Engineer: The target is a ribbon-helix-helix domain-containing protein from Rhodospirillales: MPPRSKRLSGNATPGESPQIIRNVTVLGQRTSVRLEPEMWDALLDVCRREGRSVHEVCSRIAQAKPPAASLTAAIRVFLLSYFRRAATEQGHARAGHGDGRAGVMERTFPGTPATPLSPPASAVPLPPSS

The starting antibody Fv, with its heavy chain (HC) and light chain (LC) each numbered sequentially, is: VH: QVQLQESGPGLVKPSETLSLTCTVSGFNPGIDESHWVRQAPGKGLEWLGVIPDRVTTHYNTPFTSRLTISVDTSKNQFSLKLSSVTAADTAVYYCARENIDNEFHWGQGTLVTVSS VL: EIVLTQSPDFQSVTPKEKVTITCRASQSVGDELHWYQQKPDQSPKLLIKHASTLLSGIPSRFSGSGSGTDFTLTINSLEAEDAATYYCQQIKSYPLTFGQGTKLEIK

Backbone model:
């Protein structure tokens, strides 16, 4: 069985999405960045929307991050913030958020197995935080 | 598909500036890096530099004083200028575009001869 | 700067034999190494990315292995059309660098 030096596939850790490594020039240095496919898709979407290269966006995140945060952690937080700031109550309603029906969790995870049933009782309140 | 085409004079006199343009077609850029690479006749490949975005460049160390790489996004063009050329700069010059998956797509190359 | 040294510089090979080309890096490049094939008067053609990932459309007789500083390109059962010069390239850090090339000829 080949080692996990390949970039495409393989879960090294059960329960995690496979990660993809790509080279990005960050503040003048060619840097290996390791993110889940969904995070790469989101990052590239930001780059397209903002008309900026992935190299520039990652460089600005690297400049702005807390010193103790890794670059990949900072990228994930940036992406969450970027898309949360675009979220609207109408968008949540269209997605079925907070309507009490089971299946929101399943619809949110990519690649989630088709039919987990969940019993009832319902709308579990979101954790108190923002 | 991505297509890259180098263009420019095939003959340049010593001490003058070598100027080349790479035109990209069939590709919608935004994330990719544009590289220049050259190959002297019968020799290996030599990386010259890259422009990862519109303002930041990296040049191979021997060329830092002579090389300018630039981009014109309105024309989908990338340019190379190499000043003060000598016979040692005679080579086939390639442009190449590196995508986010680190795959390089190469132009066909253009021979530039530096001769009196 | 990361120097890549290929071995051998030149090899004359009988068709159907296995060919092994090595590339040694002066410092670790992880798996960030590419292999190219270049035929006369043509641009380089990417065969293998990231040490071992075969590009779409490349015959399965080509394979790559290695990590860190020692890398190998293997052609299992050489075909006549494989006569070419082969280059390794590291993509870990600027400046990007190539090996000096390995020329394969058919006996």

Analyst: Every structure and outcome here is a computed prediction, with no lab measurement behind it.

Engineer: Does the HC E33P/N102H variant bind the target more tightly than the starting template does?

Analyst: No, it is predicted to bind less tightly, so the template stays. Proline replaces an acid in CDR-H1 and restricts the backbone, while histidine puts a ring in place of a small amide in CDR-H3. Neither design can be placed reliably on the target, so contacts cannot explain the loss, and neither change can be blamed alone.

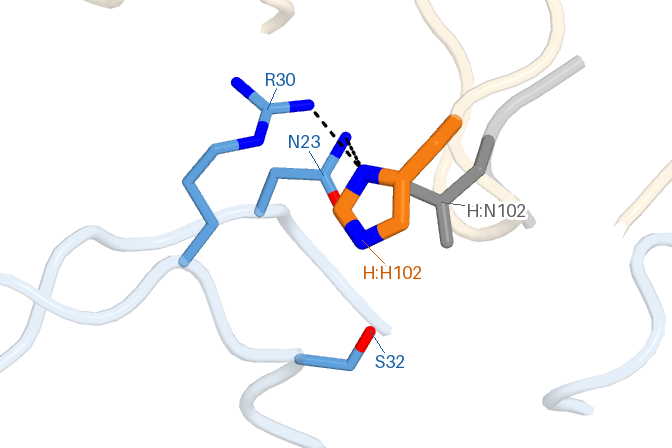
HC N102H near target N23, R30 and S32, with the old binder laid onto the new pose, the old side chain gray, the new one orange and target residues blue. Each close-up shows one of several predicted models, with close polar atoms joined by dashes; the description keeps to bonds found in a majority of the models.

Engineer: Does HC G30F reduce how well the binder holds onto the target?

Analyst: No, the predicted hold becomes firmer, and G30F enters the template. The complex now has a credible pose, in which this CDR-H1 phenylalanine rests against target G51 and R52 and makes a backbone-to-backbone hydrogen bond with target V54. Glycine is flexible and has no side chain to bury, so the ring plausibly adds packing while steadying the loop. There are no dependable earlier contacts to compare.

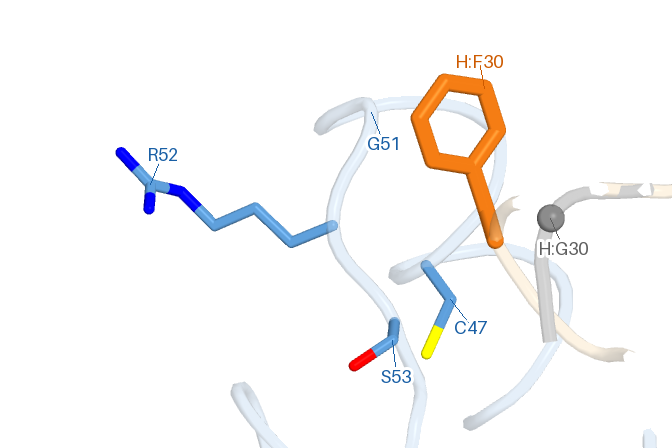
HC G30F with target C47, G51, R52 and S53.

Engineer: Suppose HC I31T is introduced next door. What happens to binding?

Analyst: It is predicted to improve greatly, and the change is carried forward. Both isoleucine and threonine lie against L44 in a target helix, but with threonine the residue also makes a backbone hydrogen bond to target H55. The smaller, more polar side chain may let CDR-H1 settle into a better position for that bond. The gain comes despite LC E32 losing its hydrogen bond to target N23.

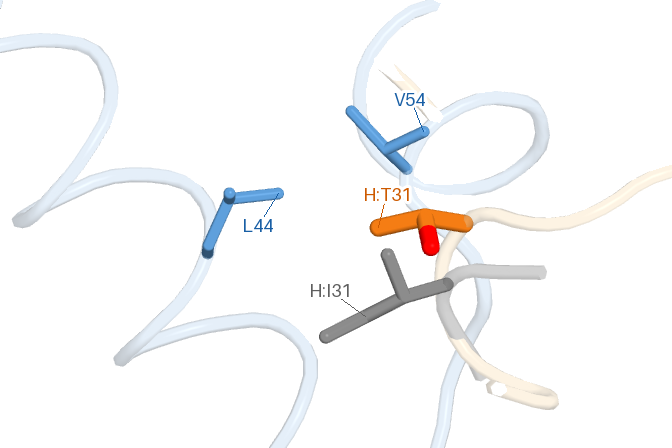
HC I31T with target L44 and V54.

Engineer: Is binding enhanced by HC D53S?

Analyst: No, modelled binding is essentially unaltered, and the template keeps D53. This CDR-H2 aspartate only grazes target S53, and serine grazes target S53 and H55. Elsewhere, HC V55 gains contact with target E56 and LC Y94 a hydrogen bond to target R30, while HC E33 loses its bond to target H55. These shifts may offset each other.

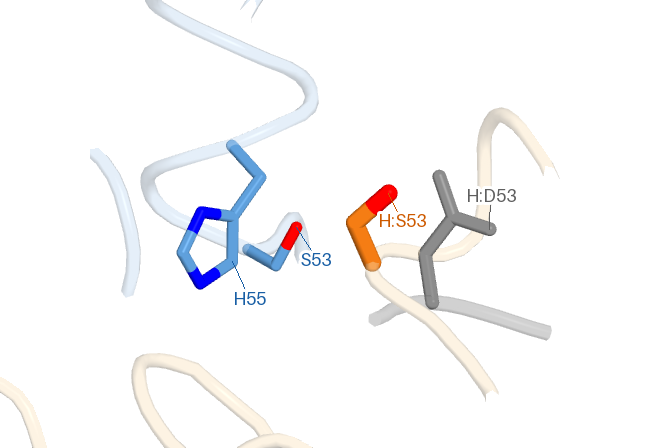
HC D53S with target S53 and H55.

Engineer: Does HC H35A bind more tightly than the template?

Analyst: No, about as tightly in the prediction, so it is not adopted. The CDR-H1 histidine just brushes target R30, and alanine has no consistent contact, so there seems little to lose. LC E32 gains a salt bridge to target R7 and LC H50 settles against that arginine, without a net benefit.

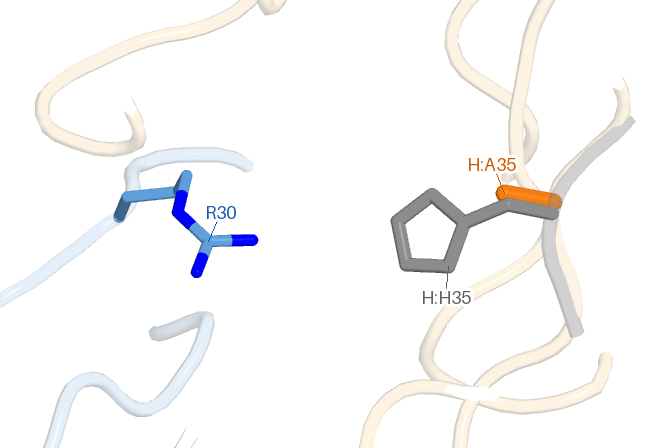
HC H35A with target R30.

Engineer: Does LC K92I loosen the binder's hold?

Analyst: No, the computed hold is unaffected, and K92 stays. This CDR-L3 lysine skims target N23 and R30, while isoleucine skims only R30. LC E32 regains its hydrogen bond to target N23. Position 92 probably sits too far toward the rim for the swap from charged to hydrophobic to matter.

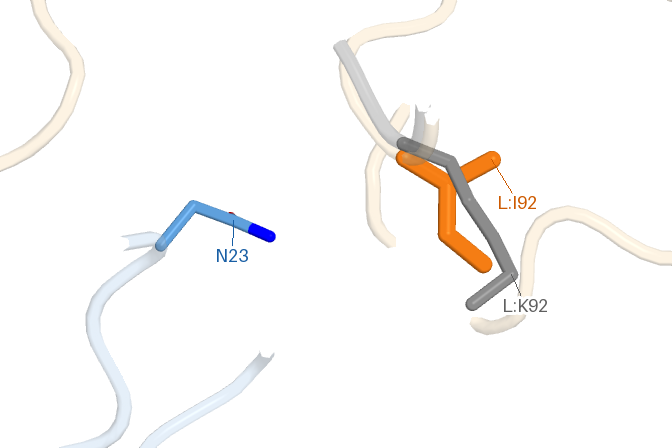
LC K92I with target N23.

Engineer: Suppose the binder carries LC L96W. How does its binding respond?

Analyst: It is expected to weaken, so the template retains L96. Both side chains meet target R30 from CDR-L3, but with tryptophan the binder shifts on the target. Hydrogen bonds from HC E33 to target H55 and from LC E32 to target S32 disappear, as does the packing of HC N102 against target N23. The bulky indole probably fits only by displacing the rest of the interface.

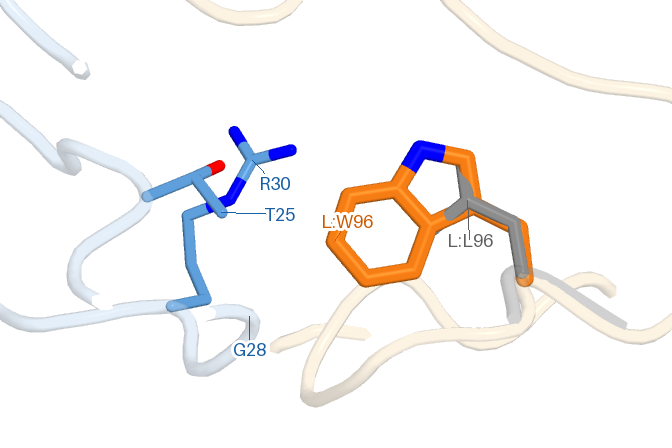
LC L96W with target T25, G28 and R30, the old binder laid onto the new pose.

Engineer: Is binding enhanced by HC F30H?

Analyst: No, it is predicted to be much the same, and F30 remains. In the template, phenylalanine lies against target C47, R48 and G51, with its backbone bonded to that of target V54. Histidine keeps all of this and adds hydrogen bonds to the backbone of target C47 and R52. A flat ring seems to be what counts, and the added bonds may only repay the cost of taking polar groups out of water.

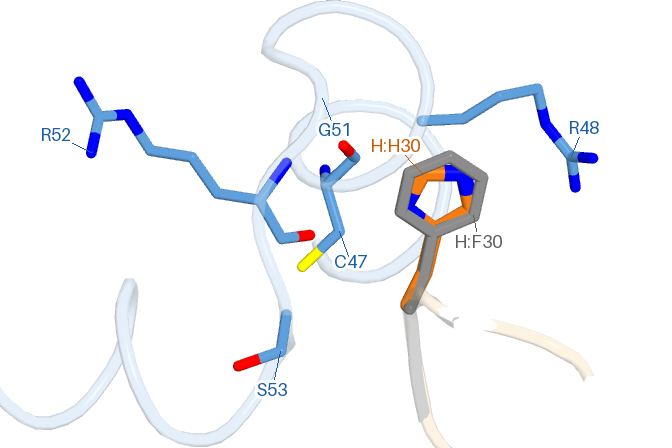
HC F30H with target C47, R48, G51, R52 and S53.

Engineer: Does LC Y94F bind more tightly than the template?

Analyst: No, just as tightly by prediction, so it is left out. The CDR-L3 tyrosine hydrogen-bonds to target T25 and leans on target R30. Phenylalanine lacks the hydroxyl and simply packs against both, while LC E32 recovers its bond to target N23. The hydroxyl appears dispensable.

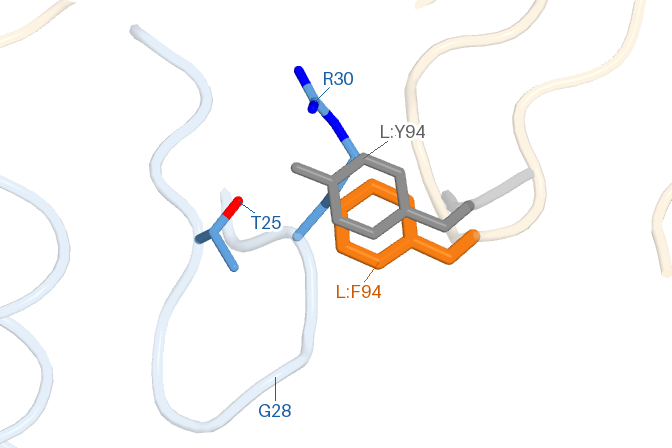
LC Y94F with target T25, G28 and R30.

Engineer: Does LC Y94R, at the same position, reduce the hold?

Analyst: No, the modelled hold is about the same, and the template keeps tyrosine. Arginine preserves the hydrogen bond to target T25 and lies along target T25 and R30, though it brings a positive charge close to R30. The bond from LC E32 to target N23 returns here too, and these contacts may balance the repulsion. All three residues tried here are large enough to reach R30, which may matter more than their polarity.

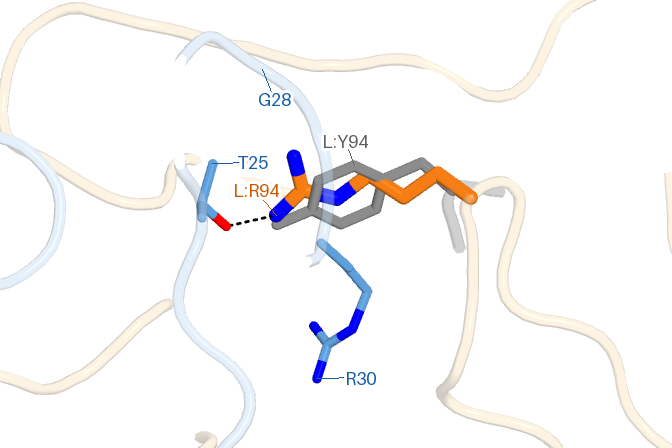
LC Y94R with target T25, G28 and R30.

Engineer: Suppose the next step introduces HC H58V. What happens to binding?

Analyst: Predicted binding improves, and V58 joins the template. Histidine and valine both sit against G28 in a target loop, so the direct contact does not explain the gain. A compact hydrophobic side chain in CDR-H2 may let that loop nestle closer. In keeping with that, LC Y94 gains packing with target Q29 and a hydrogen bond to target R30. LC E32 also bonds to target N23, while HC E33 loses its hydrogen bond to target H55.

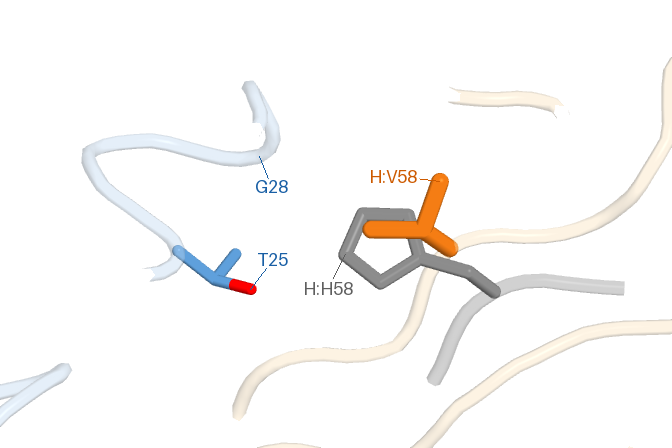
HC H58V with target T25 and G28.

Engineer: Is binding enhanced by HC E33M/N102D?

Analyst: Yes, it is enhanced in the prediction, and both changes are kept. Methionine gives up the glutamate's hydrogen bond to target T25 and salt bridge to target R30, but still rests on target H55. At HC 102, asparagine touches target N23 and bonds to its backbone. Aspartate also touches and bonds to N23, and adds salt bridges to target R7 and R30.

Around them, HC D53 bonds to the backbone of target E56, HC V55 meets that same residue, and HC I100 reaches target L44. Target R30 loses its hydrogen bond with LC Y94 and its packing with LC L96. In effect, a negative charge moves from CDR-H1 to CDR-H3, where it seems better placed among the target's arginines. The earlier E33P/N102H pair removes that charge without replacing it, which fits this reading, but no variant separates the contributions.

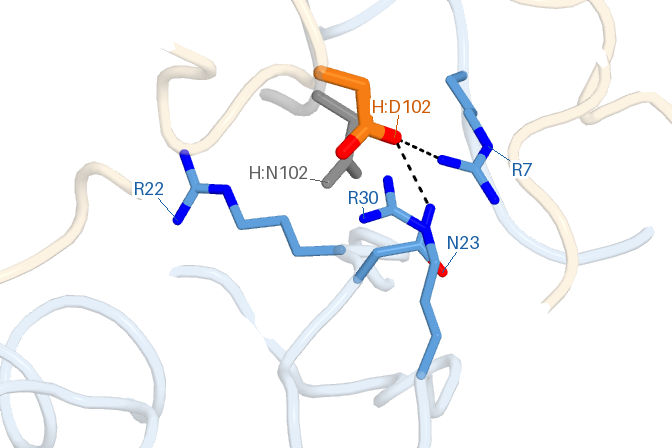
HC N102D with target R7, R22, N23 and R30.

Engineer: Does HC P29Y bind more tightly than this template?

Analyst: No, it is computed to bind about as tightly, so P29 stays. Proline and tyrosine each make only glancing contact with target S53. This CDR-H1 position apparently offers a ring little surface to cover.

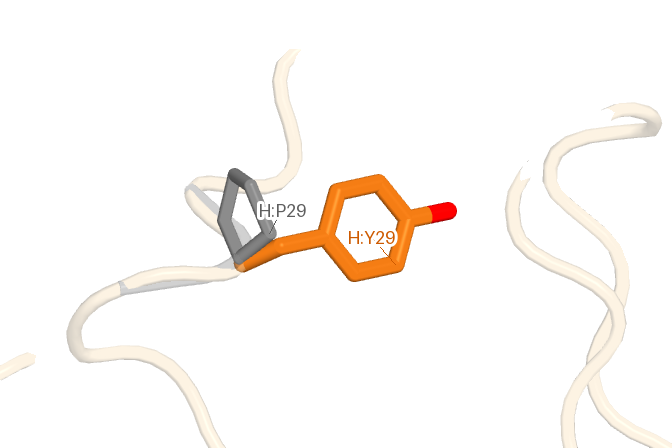
HC P29Y, with no target residue near enough to be drawn.

Engineer: Does HC F30E/LC Y94E reduce the hold on the target?

Analyst: Yes, the predicted hold is reduced, and neither change is kept. HC E30 retains the backbone bond to target V54 and contact with target R48, now with a salt bridge, but no longer covers target C47 and G51. LC E94 still touches target R30 and bonds to its backbone, but loses the tyrosine's contacts with target T25 and Q29.

Elsewhere, HC D53 gains a hydrogen bond to target S53 and LC D31 packs against target R7, while HC V55 and I100 lose their packing with target E56 and L44. The lost packing probably outweighs the new polar contacts, though either change could be responsible.

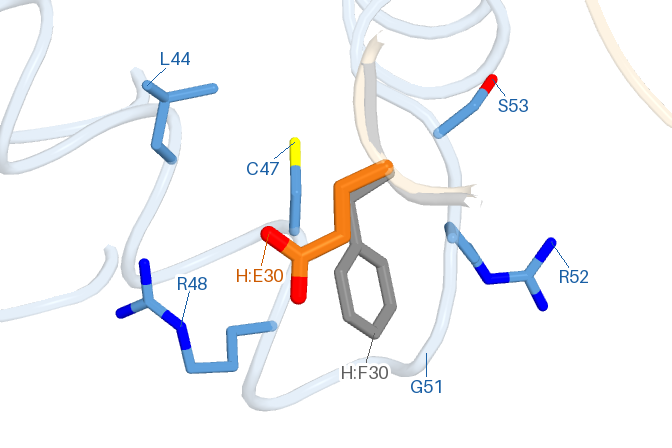
HC F30E with target L44, C47, R48, G51, R52 and S53.

Engineer: Which design comes out best overall?

Analyst: The one carrying HC G30F/I31T/E33M/H58V/N102D, with LC unchanged. It has a confidently modelled interface and is predicted to bind far better than the start. Its sequence is: VH: QVQLQESGPGLVKPSETLSLTCTVSGFNPFTDMSHWVRQAPGKGLEWLGVIPDRVTTVYNTPFTSRLTISVDTSKNQFSLKLSSVTAADTAVYYCARENIDDEFHWGQGTLVTVSS VL: EIVLTQSPDFQSVTPKEKVTITCRASQSVGDELHWYQQKPDQSPKLLIKHASTLLSGIPSRFSGSGSGTDFTLTINSLEAEDAATYYCQQIKSYPLTFGQGTKLEIK

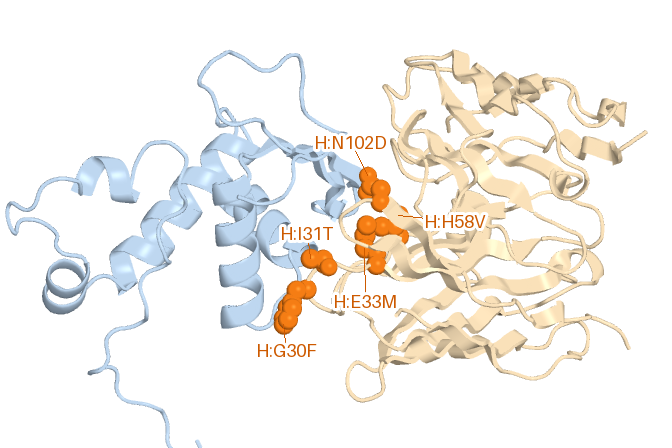
The whole final complex, with the target pale blue, the binder pale orange and the side chains that differ from the start as orange spheres.

Engineer: What does this target want from a binder?

Analyst: The predictions favor close packing and backbone hydrogen bonds at the target's helices. That means a ring at HC 30, phenylalanine or histidine, against target C47, R48 and G51, and threonine over isoleucine at HC 31, with backbone bonds to target V54 and H55. HC M33, P52, V55 and I100 add nonpolar contact around target H55, E56 and L44.

They also favor acids facing the arginines of the strands and N-terminal loop: HC E98 and D102 at target R30, HC D101 at target R22, and HC D102 with LC D31 and E32 at target R7. Nearby, compact valine at HC 58 suits target G28, while LC 94 accepts tyrosine, phenylalanine or arginine.

They disfavor the bulk of tryptophan at LC 96, the HC E33P/N102H pair, and trading both rings at HC 30 and LC 94 for glutamate, even with arginines close by. The changes tried at positions that only brush the target bring no predicted gain.